Side-chain replacements in a nanobody against UPF0102 protein BGP75_09550

The starting design is a nanobody whose three binding loops sit over a helix and neighbouring surfaces of its target, UPF0102 protein BGP75_09550 from Oceanospirillales. All structures here are generated by a model, and effects on binding are predicted from them rather than measured.

Target sequence: MSRQHGNAIEQQALDYLSRQGLKLVTRNFNTKMGEIDLIMQDGKTLVFVEVRYRKSPLFGNSAESVTWRKQKKLTLTAEFFLQRNSQMQNYPCRFDVIACSPGKNTADINWIKNAFQP

Starting nanobody: EVQLVESGGGLVQPGGSLRLSCAASGGTVSDLRLGWFRQAPGKEREFVAAIFGFDGSAAYADSVKGRFTISADNSKNTAYLQMNSLKPEDTAVYYCAKSLLGKWVDWGQGTLVTVSS

Folding the sequences together gives this model.
């Protein structure tokens, strides 16, 4: 995925989640352990979001699952975020996936809350 | 569930040094974020330092920066806290814990450090 295409998909995911009432904390949080696409707040809950794009909606739910290795990287990266932002250290956390695919008029978005447990 | 066992506490004079150990079982240190905390009598437990076992990166409370160093030895599945230039206000029971996003869990039993003349 090109950087410009990936940025557009990520923006659509951010806009979608914002319309659902979540507030952006930061985006593209990068560490040497890994990267988190979006970090959002749902009330006092920190939501670490993986944004995924699939070229065809017909190739089902396997594109939406997060591998065990990726789950470990996301978890470690989220831990680093909490280390750097101690005021949020005790906030409840969860991991969500936003799966985007081409739609007829706009991208189809599938929001999977609690996509995995750490 | 990870088991964490602290050791290395003791009595030391001001200006002295101690090295605490946090031995882990039931988990691999390189997959964990481990933290050291301390609790002095009558006070709340406070954060001291944390390490990511994956790459050795560390964070410290302001009160210990420059004096304490956290490290890990993956071959021994153990995290360490090297405490230098100890002061009476460092006197506390020191605890090791595993991070679980927004919470610290699997606390050890603690090891007492007393800094006194």
């Amino acid at each position: 995925m090109s950087r410009q295409h990936g940025n557009a998909i990520e923006q659509q995911a951010l806009d979608y989640l914002s319309r659902q009432g979540l507030k952006l904390v930061t985006r593209n949080f990068n560490t040497k352990m890994g990267e988190i696409d979006l970090i959002m707040q749902d009330g006092k809950t920190l939501v670490f979001v993986e944004v995924r794009y699939r070229k065809s909606p017909l190739f089902g739910n396997s594109a939406e699952s997060v591998t065990w290795r990726k789950q470990k990287k996301l978890t470690l990266t989220a831990e680093f975020f909490l280390q750097r932002n101690s005021q949020m250290q005790n906030y409840p956390c969860r991991f969500d996936v936003i799966a985007c695919s081409p739609g007829k008029n706009t991208a189809d978005i599938n929001w999977i809350k609690n996509a995995f447990q750490p | 569930e990870v088991q964490l066992v602290e050791s290395g506490g003791g009595l030391v004079q001001p200006g002295g040094s101690l090295r605490l150990s946090c031995a882990a079982s039931g988990g691999t240190v390189s997959d964990l974020r481990l933290g050291w905390f301390r609790q002095a009598p009558g006070k709340e437990r406070e954060f001291v330092a944390a390490i990511f076992g994956f790459d050795g990166s560390a964070a410290y409370a302001d009160s210990v920066k420059g004096r304490f160093t956290i490290s890990a030895d993956n071959s021994k599945n153990t995290a360490y806290l090297q405490m230098n230039s100890l002061k009476p206000e460092d006197t506390a029971v020191y605890y090791c814990a595993k991070s679980l996003l927004g919470k610290w869990v699997d606390w050890g039993q603690g090891t007492l450090v007393t800094v006194s003349s």

Residues are numbered sequentially along each chain, not by an antibody scheme. In CDR1, D31 forms a salt bridge with target K72, while R33 forms one with target E79 and hydrogen-bonds to target Q83. In CDR2, F52 and F54 lie against a patch around target M33 and L76. In CDR3, S99 hydrogen-bonds to target E79, L100 rests on target P118, and L101 sits between the helix and an adjacent strand.

What happens with the replacement D55W in CDR2? It is predicted to be tolerated, with no clear change. The aspartate's salt bridge to target K32 gives way to tryptophan packing against target T31, K32, M33 and F80. Contacts elsewhere also rearrange, so gains and losses may cancel. The starting design is kept.

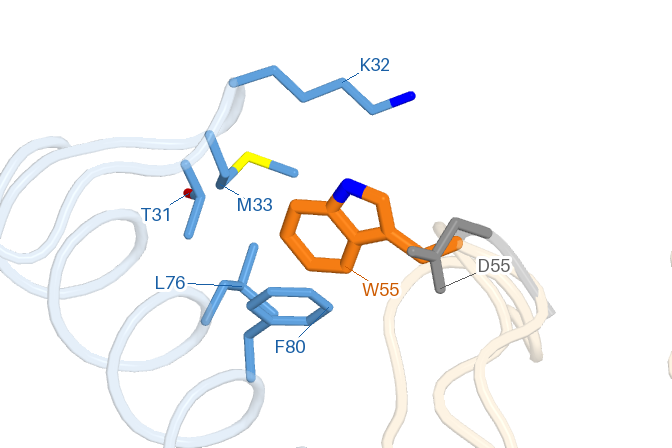
D55W near target T31, K32, M33 and F80, with the old side chain gray, the new one orange and target residues blue. Each close-up shows one of several predicted models, with close polar atoms joined by dashes; some don't hold up in repeat predictions, and the text doesn't count them.

How does F52R, also in CDR2, fare? This candidate is predicted to be damaging. Phenylalanine lies against target M33, L76, E79 and F80, whereas the arginine variant cannot be placed reliably. A charged group probably suits this largely nonpolar patch poorly, despite the nearby glutamate.

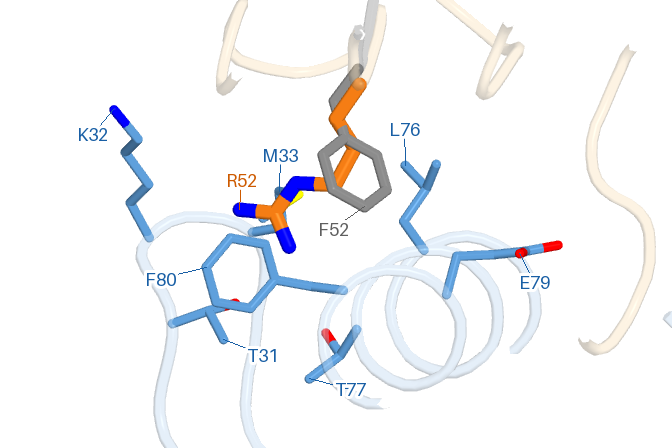
F52R laid onto the earlier pose, near target M33, L76, E79 and F80.

What does L101F do in CDR3? The prediction is that it is damaging. Leucine contacts target T75, A78, E79, L82, C93, F95 and P118, but with phenylalanine the binding arrangement becomes uncertain. The rigid ring may be too bulky for this space.

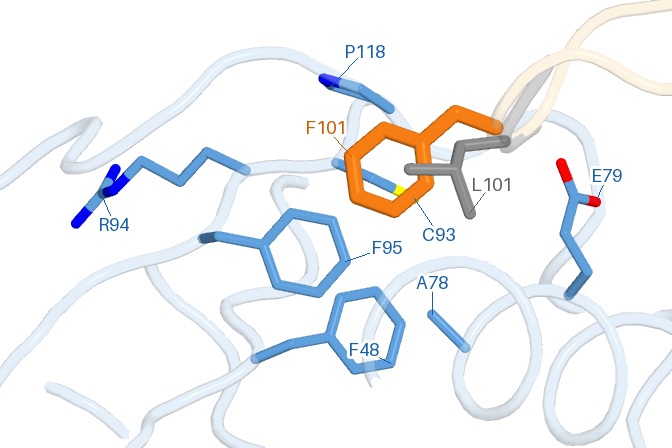
L101F among target F48, A78, E79, C93 and F95.

And L101V at the same position? It is predicted to be strongly advantageous. Valine keeps the backbone hydrogen bond to target E79 and the packing against A78, E79, C93 and F95, giving up T75, L82 and P118 but reaching F48. Elsewhere, binder R33, F47 and A50 gain contacts with target L82, Q89 and Q83 respectively, while binder D31 leaves target K72 and binder F52 leaves target M33. The smaller side chain may let the whole nanobody seat better. L101V is carried forward in the best design so far.

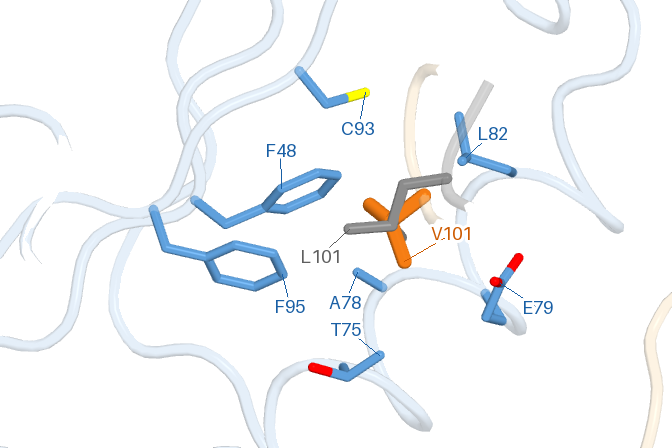
L101V among target F48, A78, E79, L82, C93 and F95.

What follows from G102V, one residue further along? Strong damage is predicted. Glycine only grazes target L82, Y91, P92 and C93, whereas valine presses against C93, F95 and P118. The added packing does not explain the result; perhaps the loop needs glycine's small size or backbone freedom.

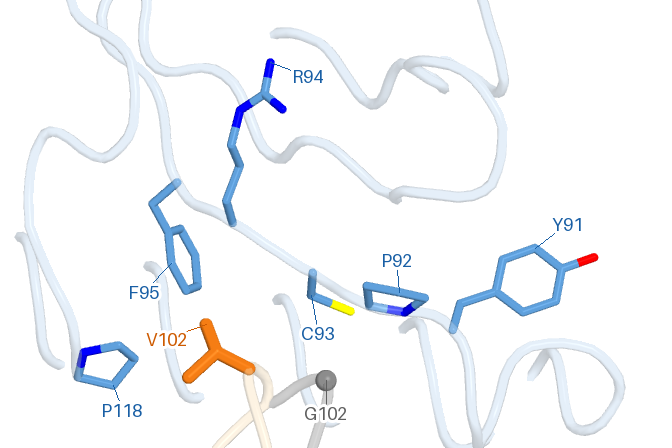
G102V beside target Y91, P92, C93, F95 and P118.

How does the design respond to F54S in CDR2? The replacement is predicted to be very damaging. The phenylalanine ring rests on target M33, and with serine the model finds no dependable placement. A small polar group probably cannot stand in for aromatic packing against methionine.

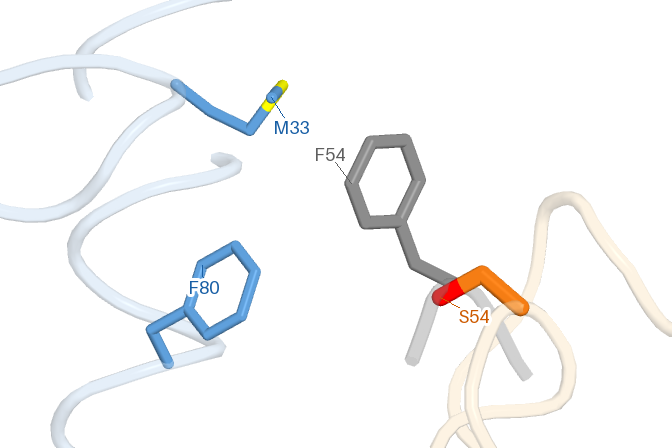
F54S laid onto the earlier pose, beside target M33 and F80.

What about its neighbour, with D55S? This is predicted to be damaging. In the best design so far, aspartate merely brushes target F80, and serine does the same. Binder F52 regains target M33 and binder W104 adds a hydrogen bond to target N90, so the contacts leave the decline unexplained.

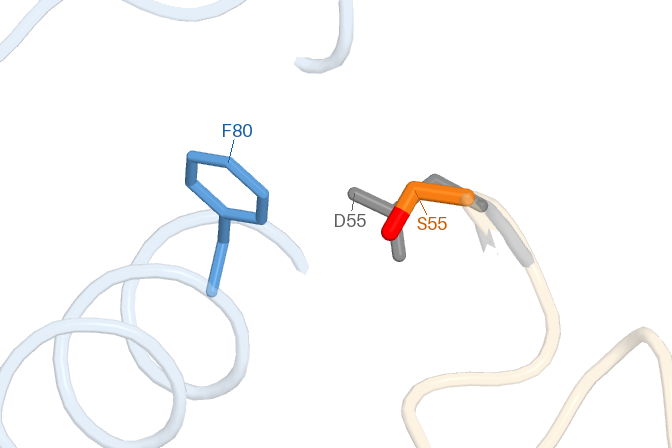
D55S next to target F80.

What is the effect of G102S in CDR3? A damaging effect is predicted. Serine turns glycine's light touch on target C93 into packing, and target P118 passes from binder L100 to V101. That exchange suggests that even a small side chain here nudges the loop.

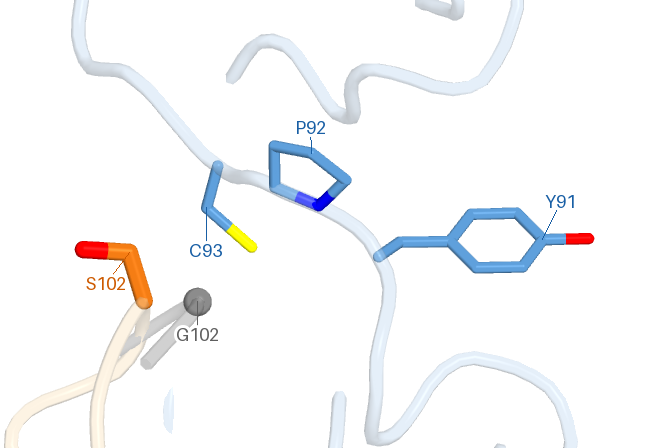
G102S beside target Y91, P92 and C93.

How does W104S, later in CDR3, compare? It is predicted to be severely damaging. Tryptophan only skims target Q89 and N90, yet with serine no stable contact remains there, the nanobody shifts, and binder L100 loses target P118. The large ring may support the loop's shape.

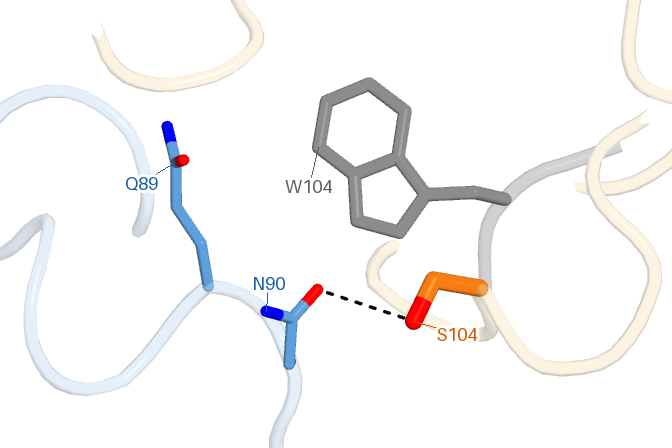
W104S near target Q89 and N90.

What comes of F52W in CDR2? This candidate is predicted to be strongly damaging. Phenylalanine now sits against target L76, E79, F80 and Q83, while the tryptophan variant has no well-defined position. Its larger ring system may crowd the helix.

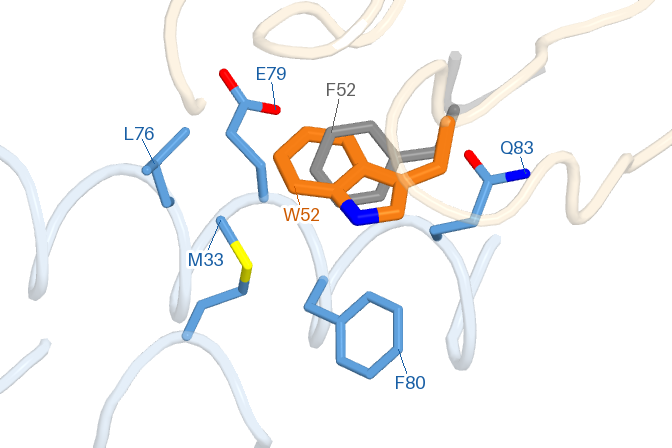
F52W facing target M33, L76, E79, F80 and Q83.

What happens with S99G in CDR3? The predicted damage is large. Serine hydrogen-bonds to target E79, and the glycine variant cannot be docked with any certainty. Removing the hydroxyl probably costs that bond and may also loosen the loop.

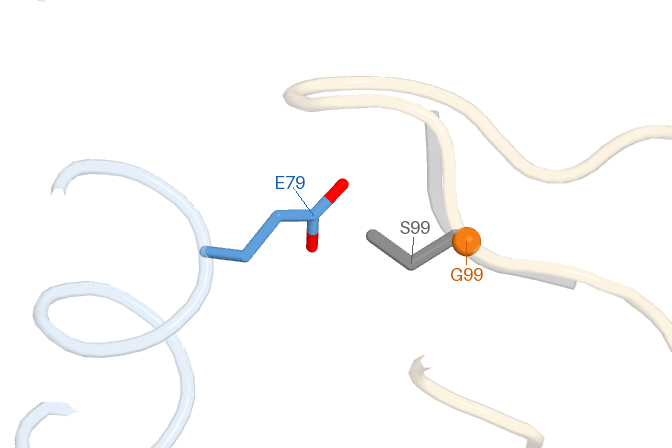
S99G beside target E79.

And if the replacement is S99R? It too is predicted to be very damaging. Arginine could in principle pair with target E79, serine's partner, but no trustworthy arrangement emerges. Together with the glycine result, this suggests that the site needs a short hydrogen-bonding side chain.

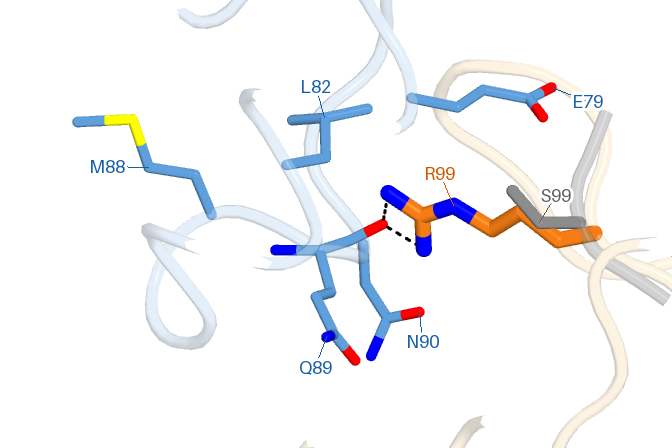
S99R near target E79, L82 and Q89.

How does F52I fare in CDR2? It is predicted to be advantageous. Isoleucine keeps target F80 and Q83 while releasing L76 and E79. Binder D31 recovers its salt bridge with target K72, and binder A59 and W104 settle against target Q83 and Q89 respectively, although the contacts that binder R33, F47 and A50 gained with L101V disappear. A compact nonpolar side chain may fit the helix more comfortably. The best design so far now carries F52I and L101V.

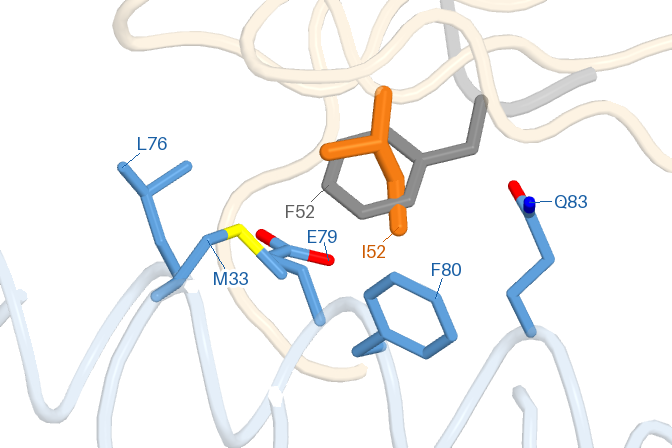
F52I facing target L76, E79, F80 and Q83.

What does A50Q do, nearby in CDR2? It is predicted to be strongly damaging. Alanine scarcely reaches target Q83, whereas glutamine packs against it and binder S57 gains a hydrogen bond to it. However, binder R33 loses its hydrogen bond and packing with Q83, and binder W104 loses target Q89. The longer side chain seems to displace more useful interactions.

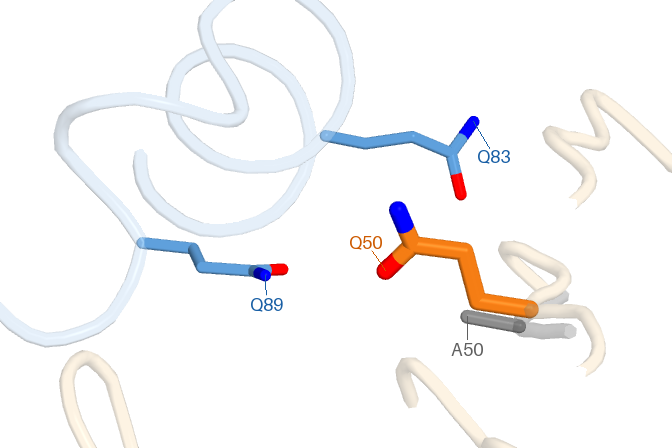
A50Q beside target Q83 and Q89.

What is the outcome of R33Y in CDR1? Severe damage is predicted. Arginine forms a salt bridge with target E79 and hydrogen bonds with target Q83 and Q89; with tyrosine, the nanobody's placement is unresolved. A neutral ring cannot supply the charge and probably cannot span the same partners.

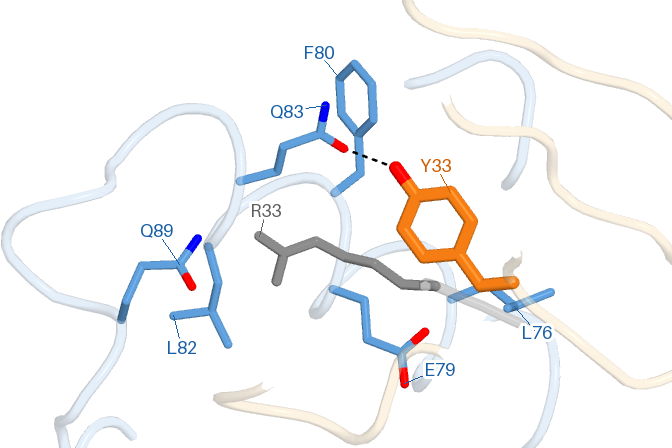
R33Y among target E79, L82, Q83 and Q89.

How does A59Y in CDR2 turn out? The candidate is predicted to be damaging. Both side chains lie against target Q83, so tyrosine finds no new partner. Binder V101 gains target A78 while binder W104 loses target Q89, hinting that the extra bulk tilts the interface unfavorably.

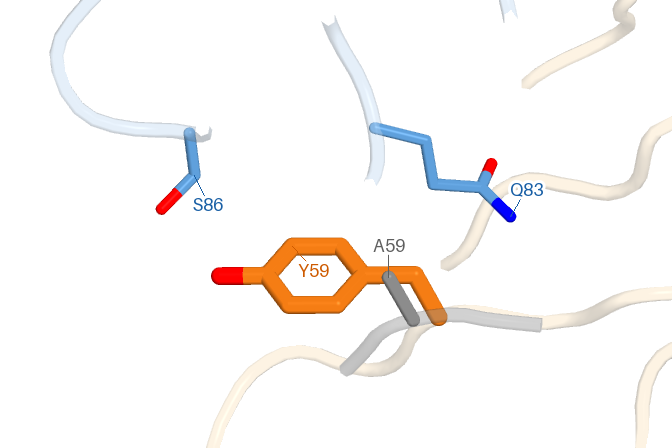
A59Y near target Q83 and S86.

What about G102M in CDR3? It is predicted to be highly damaging. Glycine lies at the edge of contact with target L82, Q89, N90, Y91 and C93, and methionine leaves the complex poorly defined. As with valine and serine, limited room or a need for glycine's flexibility is a plausible cause.

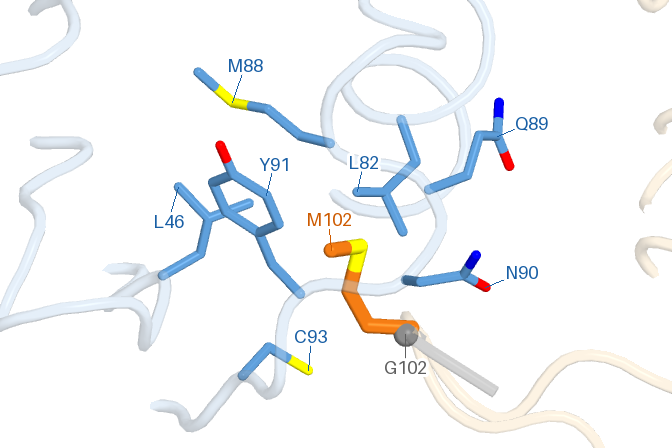
G102M among target L82, Q89, N90, Y91 and C93.

What happens with I52P in CDR2? The prediction is strongly damaging. Isoleucine rests on target F80 and Q83, but the proline variant yields no convincing fit. Although compact and nonpolar, proline constrains the backbone and lacks an amide hydrogen, which may distort the loop.

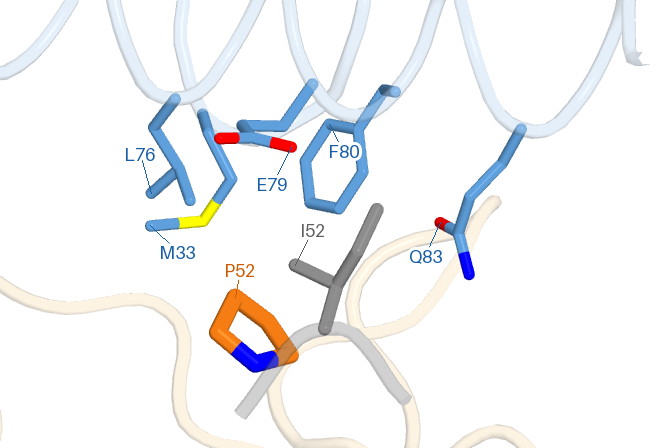
I52P facing target L76, E79, F80 and Q83.

How does R33P in CDR1 compare? It is predicted to be very damaging. Proline cannot reproduce arginine's bonds to target E79, Q83 and Q89, and the model does not settle on a position for this variant. As with tyrosine, losing that polar network is a likely cause, perhaps compounded here by backbone strain.

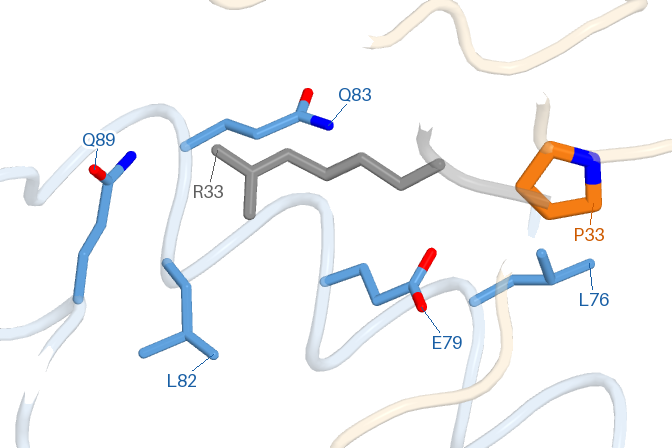
R33P near target E79, L82, Q83 and Q89.

The best design overall carries F52I and L101V. It is predicted to bind far better than the starting design, and its interface is modelled with moderate confidence.

Final nanobody: EVQLVESGGGLVQPGGSLRLSCAASGGTVSDLRLGWFRQAPGKEREFVAAIIGFDGSAAYADSVKGRFTISADNSKNTAYLQMNSLKPEDTAVYYCAKSLVGKWVDWGQGTLVTVSS

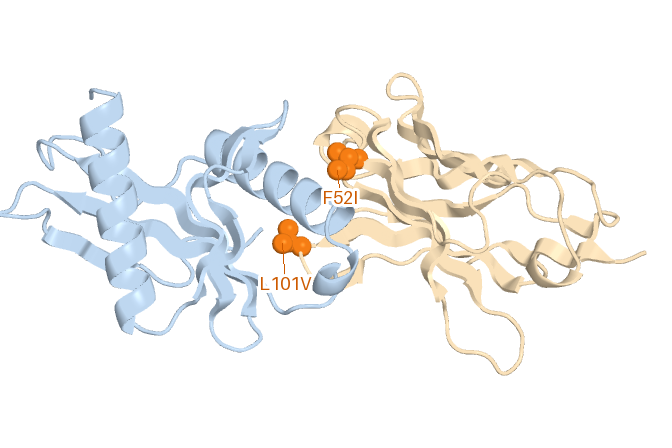
The final complex, with the target pale blue, the binder pale orange and the side chains of I52 and V101 as orange spheres.

The predictions favor a binder that surrounds target E79 and Q83 with polar partners. Binder R33 engages both, the short S99 and the backbone of V101 hydrogen-bond to E79, and binder S57 makes a backbone hydrogen bond to Q83. Around this core, they favor compact, branched nonpolar side chains: valine at binder position 101 against target L82, C93 and F95, and isoleucine at position 52 against target F80 and Q83. They also favor keeping the binder's aromatic F54 by target M33 and its W104 by target Q89, with glycine at 102 and alanine at 50 and 59.

The changes to avoid in the binder, on these predictions, are added bulk at 50, 59, 101 or 102; arginine, tryptophan or proline at 52; serine at 54, 55 or 104; and loss of R33 or S99. Extra contacts alone are a poor guide, since the modelled gains against this target come from smaller side chains that leave the polar core intact.